Engineer: The target is cytochrome P-450:NADPH-P-450 reductase from Listeria, possibly just one domain: MLDWKGVVLREEALRRAMLASDVSSLDRLLADDFVFVDHFGRKVTKQDDLEAHRQKVFQLHQLDIVAQDKRVVGGNVVTVSEVVLAGVADGESFTDRLVYTRIWRKDAENGWQVTSGQCTRIQ

The starting minibinder is: MRLSRRARRILRRLRRRLRRRGSDDPDEQDVRVYVFFAAEAGFISDADAARIERAYREGRLAALLASLD

In silico complex, binder last:
Amino acid sequence: MLDWKGVVLREEALRRAMLASDVSSLDRLLADDFVFVDHFGRKVTKQDDLEAHRQKVFQLHQLDIVAQDKRVVGGNVVTVSEVVLAGVADGESFTDRLVYTRIWRKDAENGWQVTSGQCTRIQ
Amino acid sequence: MRLSRRARRILRRLRRRLRRRGSDDPDEQDVRVYVFFAAEAGFISDADAARIERAYREGRLAALLASLD
Repeated sequence: MLDWKGVVLREEALRRAMLASDVSSLDRLLADDFVFVDHFGRKVTKQDDLEAHRQKVFQLHQLDIVAQDKRVVGGNVVTVSEVVLAGVADGESFTDRLVYTRIWRKDAENGWQVTSGQCTRIQ
Repeated sequence: MRLSRRARRILRRLRRRLRRRGSDDPDEQDVRVYVFFAAEAGFISDADAARIERAYREGRLAALLASLD
């Protein structure tokens, strides 16, 4: 029996790690072959994602999942999460609204990890 | 074409990073780390991100970084 309920917990762990720029947790939650396609259609690797968090170019204070759908596809779980985020960089506030699609694969050693994802900006 | 205040701040951070590693020449990872993630988060506009990325593709980003105050 596929335990997709574990993905709900892993999505929350990912949310917290992104919000805190917790590189150690991100490293465990992202598969080593992780590929992300940004809203420009550009491929971004796991190392790029970790480095962006290490550099702390901006600091988030809100990363809320306002809607989330989940689908089991073969042995994997696909999540579609609508997110509102906000933060501050050099004293200036910003906000955004995105939809993230992620594919979660269960790894025998590490549990559920994100293998790929993409986002679309909501106007 | 004039970049926003936020875009110039991101570029100044990139310039400081390059100087610390003894380089004047940004690479594709530098653009991904400093520009694309800032646009994803909404800190800089998609238009400014596209302008910076175009400067990189056209070999003009190093000169753009050098021209910042």

Analyst: All structures and effects on binding here are computed predictions, not measurements.

Engineer: What does Glu40Ala/Ala41Lys do to the binder?

Analyst: It ranks lower than the starting design, with no reliable binding mode. In the binder's second helix, Glu40 hydrogen-bonds to target Tyr100, and Ala41 rests against target Phe58. Losing that bond or putting a charge beside the ring could each be responsible.

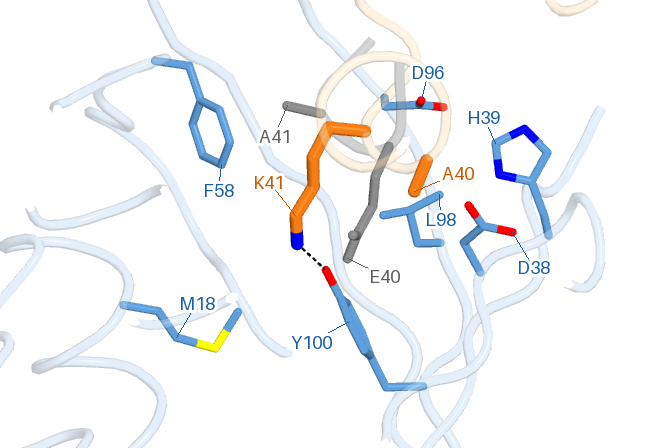
Glu40Ala/Ala41Lys near target Phe58 and Tyr100, with old side chains gray, new ones orange and target residues blue. The close-ups each come from a single predicted structure, whose polar contacts are dashed; the discussion ignores those that don't recur across predictions.

Engineer: And Arg17Tyr/Ala38Lys?

Analyst: This also underperforms in silico, and its placement is uncertain. Tyrosine cannot keep the salt bridge from first-helix Arg17 to target Glu51, and lysine may crowd the spot where Ala38 grazes target Phe58. Their effects can't be separated.

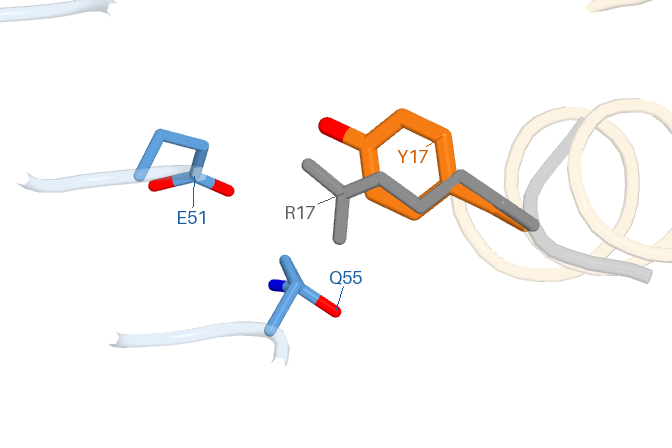
Arg17Tyr with target Glu51 and Gln55.

Engineer: What about Phe43Ala, in the loop after the second helix?

Analyst: It ranks about level, so the starting design remains the incumbent. The ring lies against target Ala89 and Phe94, while alanine touches target Phe58 and Phe94. Binder Ile10 also gains contact with target Val57, which may compensate.

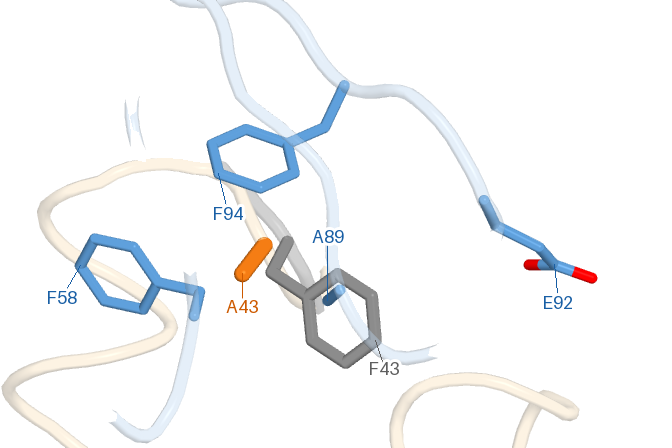
Phe43Ala with target Phe58, Ala89 and Phe94.

Engineer: Ala41Val alone?

Analyst: That ranks higher and becomes the incumbent. Alanine reaches only target Phe58, whereas valine adds target Leu85 and Phe94. A small branched side chain probably fills this hydrophobic pocket better, although some packing elsewhere is lost.

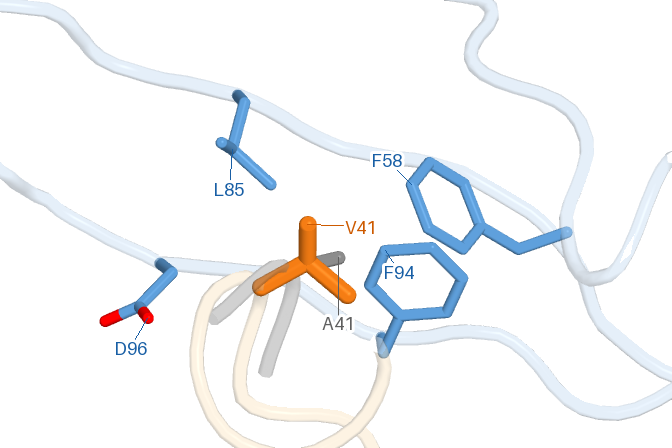
Ala41Val with target Phe58, Leu85 and Phe94.

Engineer: How does Val33Leu fare?

Analyst: It is expected to hurt badly. Val33, in the second helix, nestles against Asp48, Glu51 and Ala52 on a target helix. With leucine no dependable complex emerges, suggesting little room for a longer side chain.

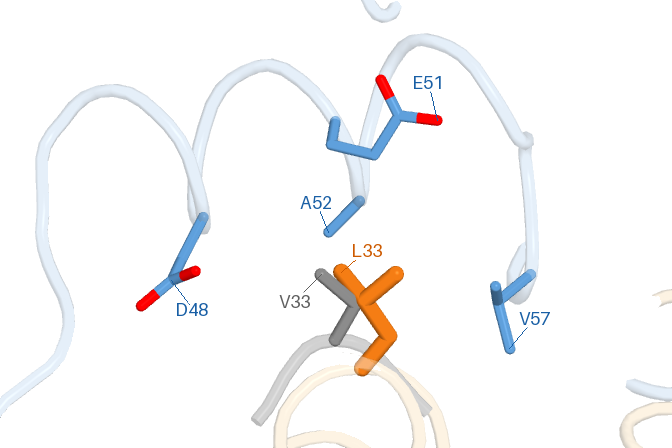
Val33Leu with target Asp48, Glu51 and Ala52.

Engineer: Ala39Leu/Glu53Ala?

Analyst: The pair ranks far lower, without a trustworthy pose. Ala39's backbone hydrogen-bonds to target Arg121, and third-helix Glu53 forms a salt bridge with target Arg42. Leucine might obstruct that close approach, and alanine removes the charge; either could matter.

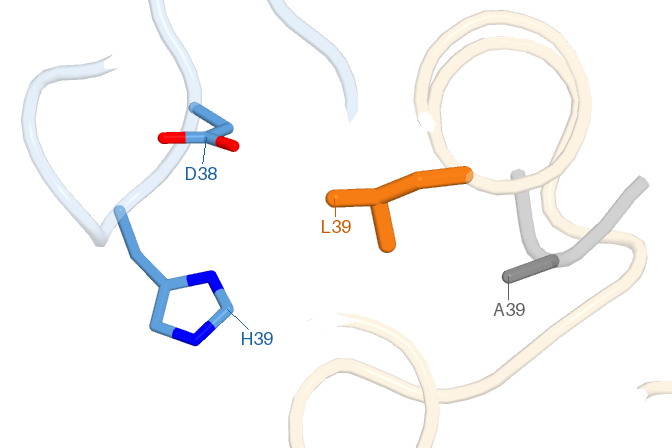
Ala39Leu with target Asp38 and His39.

Engineer: What happens with Arg32Glu/Glu40Ile?

Analyst: It is computed to be unfavorable, and the docking is uncertain. Binder Arg32 pairs with target Asp48, which glutamate would probably repel. Isoleucine also forfeits Glu40's hydrogen bond to target Tyr100, so this variant singles out neither change.

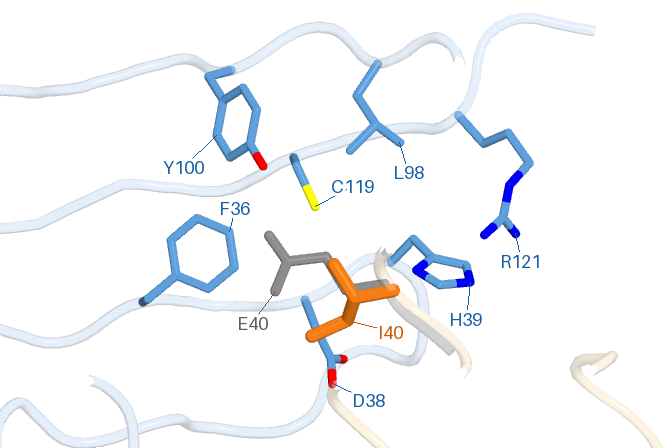
Glu40Ile with target Phe36, Tyr100 and Arg121.

Engineer: And Phe36Asn in the binder's second helix?

Analyst: It underperforms the incumbent in silico. The ring packs against target Arg42, while asparagine only brushes that residue and target Asp38, His39 and Phe40. A small polar group seems a poor substitute for nonpolar packing here.

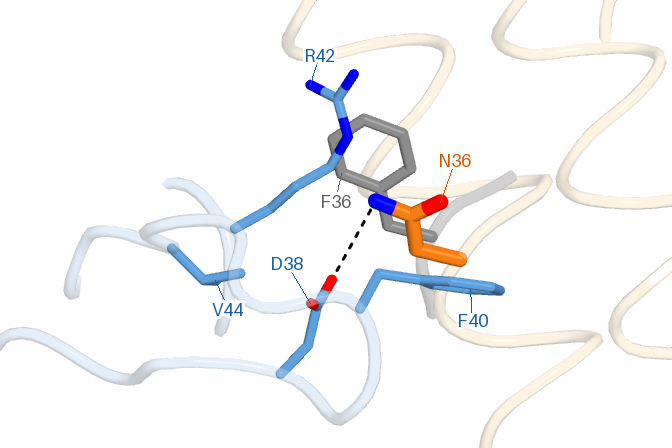
Phe36Asn with target Asp38, Phe40 and Arg42.

Engineer: Arg6Glu, in the first helix?

Analyst: That is expected to hurt. Arg6 forms a salt bridge with target Glu92 and a hydrogen bond to the backbone of target Ser93. Glutamate loses both and sits near Glu92, where like charges probably repel.

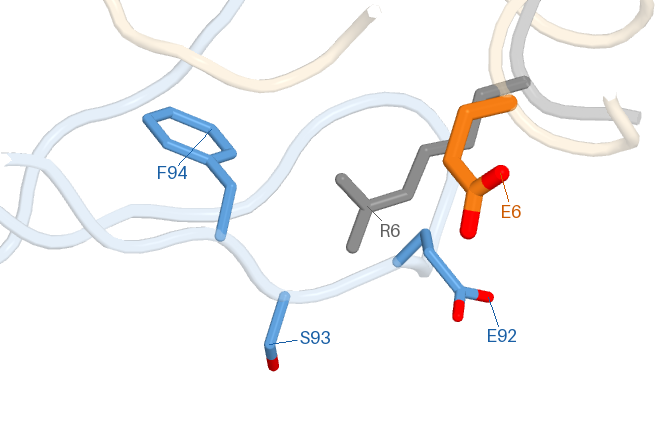
Arg6Glu with target Glu92 and Ser93.

Engineer: What about Phe36Val/Phe37Met?

Analyst: This ranks far higher and is the new incumbent. Val36 keeps the contact with target Arg42 and adds target Val44. Met37 retains Phe37's contacts with target Ala52 and Phe58 while reaching target Val44 and Asp49. A compact side chain beside a flexible one may fit better than adjacent rings, but the credit belongs to the pair.

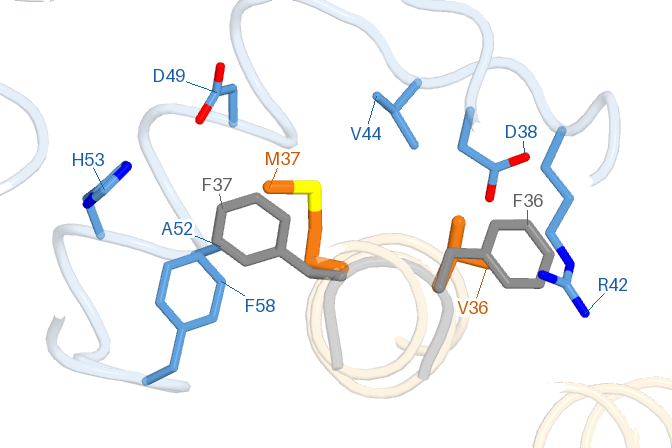
Phe36Val/Phe37Met with target Arg42, Val44, Asp49, Ala52 and Phe58.

Engineer: Val41Arg?

Analyst: It is computed to be strongly unfavorable, with no convincing complex. Val41 sits against target Phe58 and Phe94, an aromatic site probably unsuited to a long, charged side chain. The earlier lysine variant fits that reading.

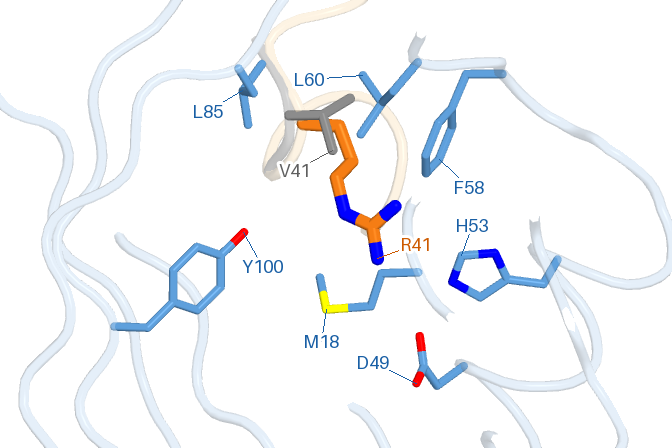
Val41Arg with target Phe58, Leu60 and Leu85.

Engineer: And Glu28Ala?

Analyst: The ranking is essentially unchanged, and the incumbent stays. Neither residue makes lasting contact with the target from this second-helix position, which probably explains the indifference.

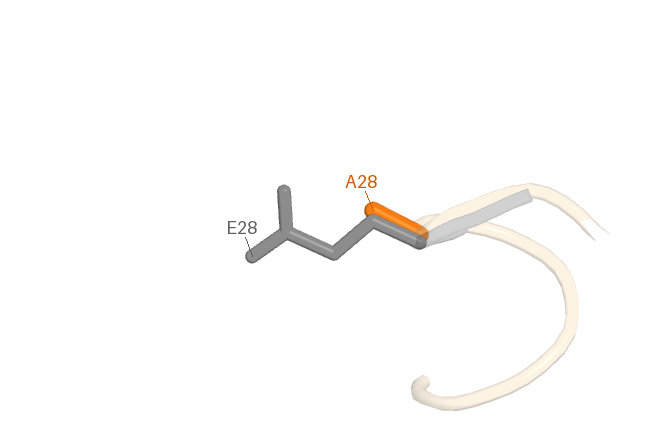
Glu28Ala, with no target residue close enough to draw.

Engineer: How does Val33Ile compare?

Analyst: It ranks much lower. Isoleucine touches target Asp48, Glu51 and Ala52 just as valine does, but binder Met37 loses target Val44. That hardly explains so large a drop, though together with leucine it suggests a strict size limit.

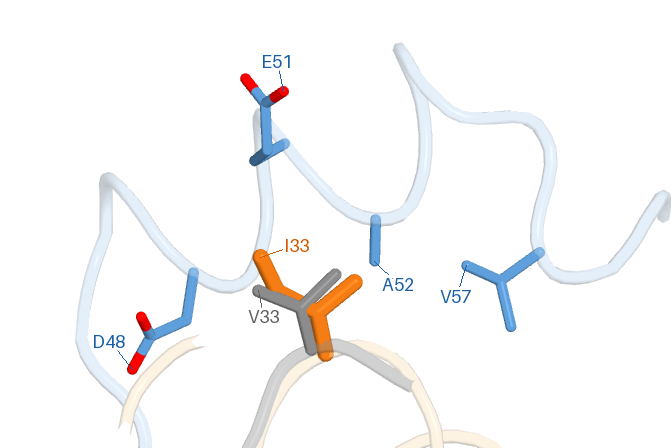
Val33Ile with target Asp48, Glu51 and Ala52.

Engineer: Ala38Asn?

Analyst: It underperforms heavily in silico. Both residues merely skim target Val57, yet other links vanish: binder Arg5 to target Glu92, binder Glu40 to target Tyr100, and binder Asp46 to target Arg121. The larger, polar residue may shift how the binder sits.

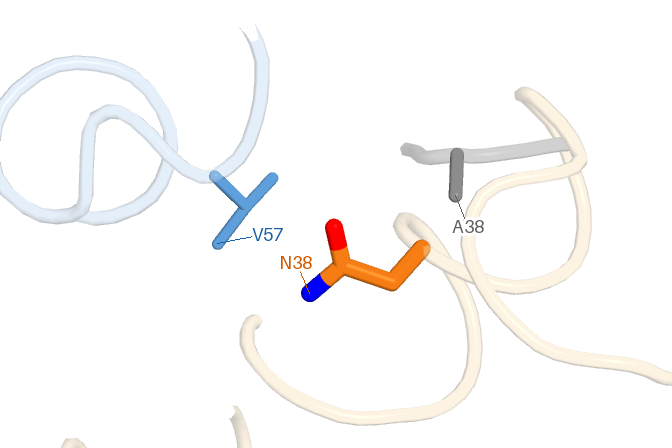
Ala38Asn with target Val57.

Engineer: What does Glu40Ile do by itself?

Analyst: It outperforms the incumbent in silico and replaces it. Isoleucine gives up the hydrogen bond to target Tyr100, keeps the packing on target Phe36 and the backbone bond to target Arg121, and adds contact with target Asp38 and Val44. It may also relieve an acidic clash with Asp38. This casts suspicion on Arg32Glu in the earlier pairing, although binder positions 36 and 37 have since changed.

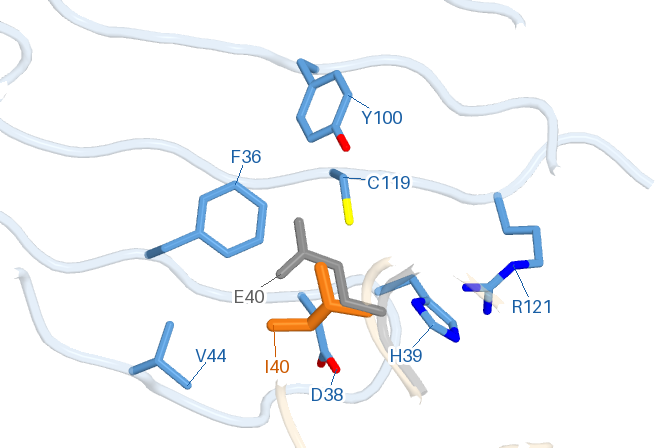
Glu40Ile with target Phe36, Asp38, Val44 and Tyr100.

Engineer: Arg13Asn/Phe43Leu?

Analyst: Together they are expected to hurt. First-helix Arg13 hydrogen-bonds to the backbone of target Gln55 and Lys56, whereas asparagine only grazes target Asp90. Leu43 keeps target Ala89 and Phe94 but loses target Glu92, and binder Arg9 loses its salt bridge to Asp90. Since alanine was tolerated at 43, Arg13Asn is the likelier cause, though it isn't isolated.

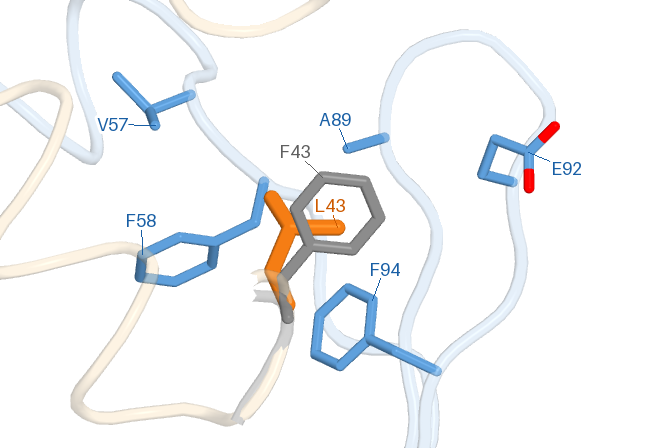
Phe43Leu with target Ala89, Glu92 and Phe94.

Engineer: And Val33Ile/Val41Phe?

Analyst: That ranks far below the incumbent. Ile33 keeps valine's contacts, while Phe41 stays on target Phe58 but trades target Phe94 for Met18 and Leu60. Binder Gln29 and Ile40 lose their hydrogen bonds to target Asp48 and Arg121, respectively. Val33Ile was already strongly unfavorable alone, so phenylalanine's share is unclear.

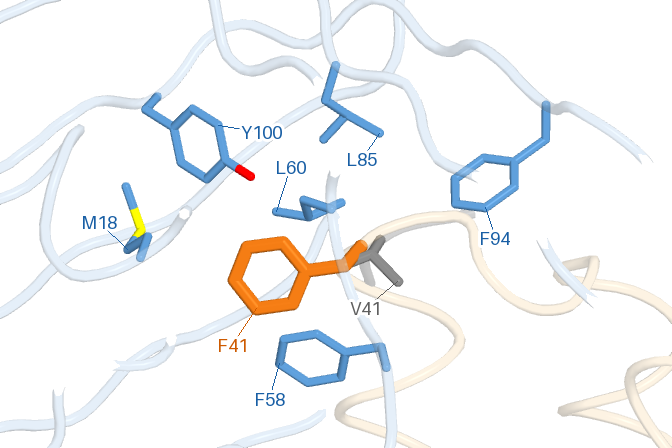
Val41Phe with target Met18, Phe58, Leu60 and Phe94.

Engineer: What about Ile40Trp/Ala49Arg?

Analyst: It is computed to be highly unfavorable, with no well-defined pose. Tryptophan may overfill Ile40's site against target Phe36, Asp38 and Val44. Third-helix Ala49 lies just beside target Arg42, which another arginine could repel. Either may contribute.

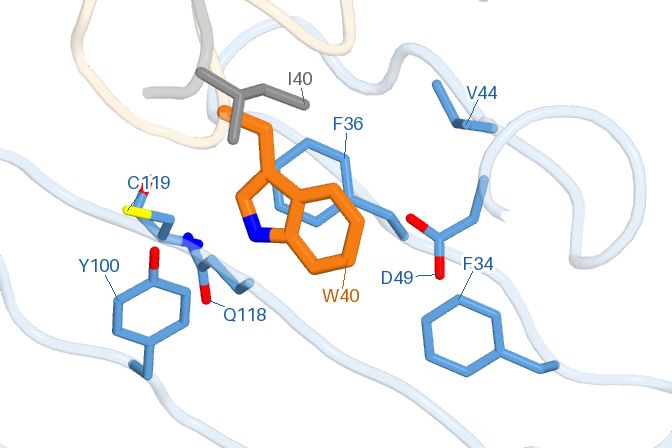
Ile40Trp with target Phe36, Val44 and Tyr100.

Engineer: Which design is best overall?

Analyst: The one carrying Phe36Val/Phe37Met/Glu40Ile/Ala41Val, which ranks far above the start and has a confidently predicted interface: MRLSRRARRILRRLRRRLRRRGSDDPDEQDVRVYVVMAAIVGFISDADAARIERAYREGRLAALLASLD

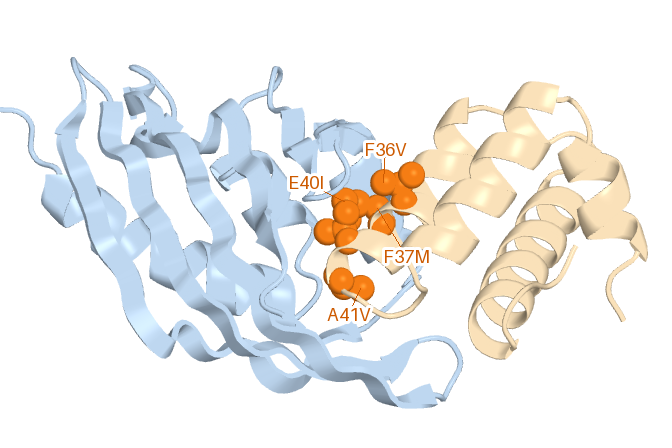
The final complex, with the target pale blue, the binder pale orange and changed side chains as orange spheres.

Engineer: What does this target want from a binder?

Analyst: The predictions favor modestly sized nonpolar side chains along the binder's second helix. Val33 fits against target Ala52, Val36 and Met37 together cover target Arg42, Val44 and Phe58, Ile40 meets target Phe36, and Val41 sits against target Phe58 and Phe94.

Around that core, they favor keeping binder Arg6 beside target Glu92. Less directly, they support binder Arg17 and Arg32 facing target Glu51 and Asp48, Arg13 reaching the target backbone, and acidic third-helix residues near target Arg42 and Arg121. Binder positions 28 and 43 tolerate alanine.

They disfavor enlarging binder Val33, asparagine at 36 or 38, a long positive side chain at 41, and glutamate at 6. Bulky residues at 39 to 41 look risky too, though those aromatic and leucine changes appear only in pairs.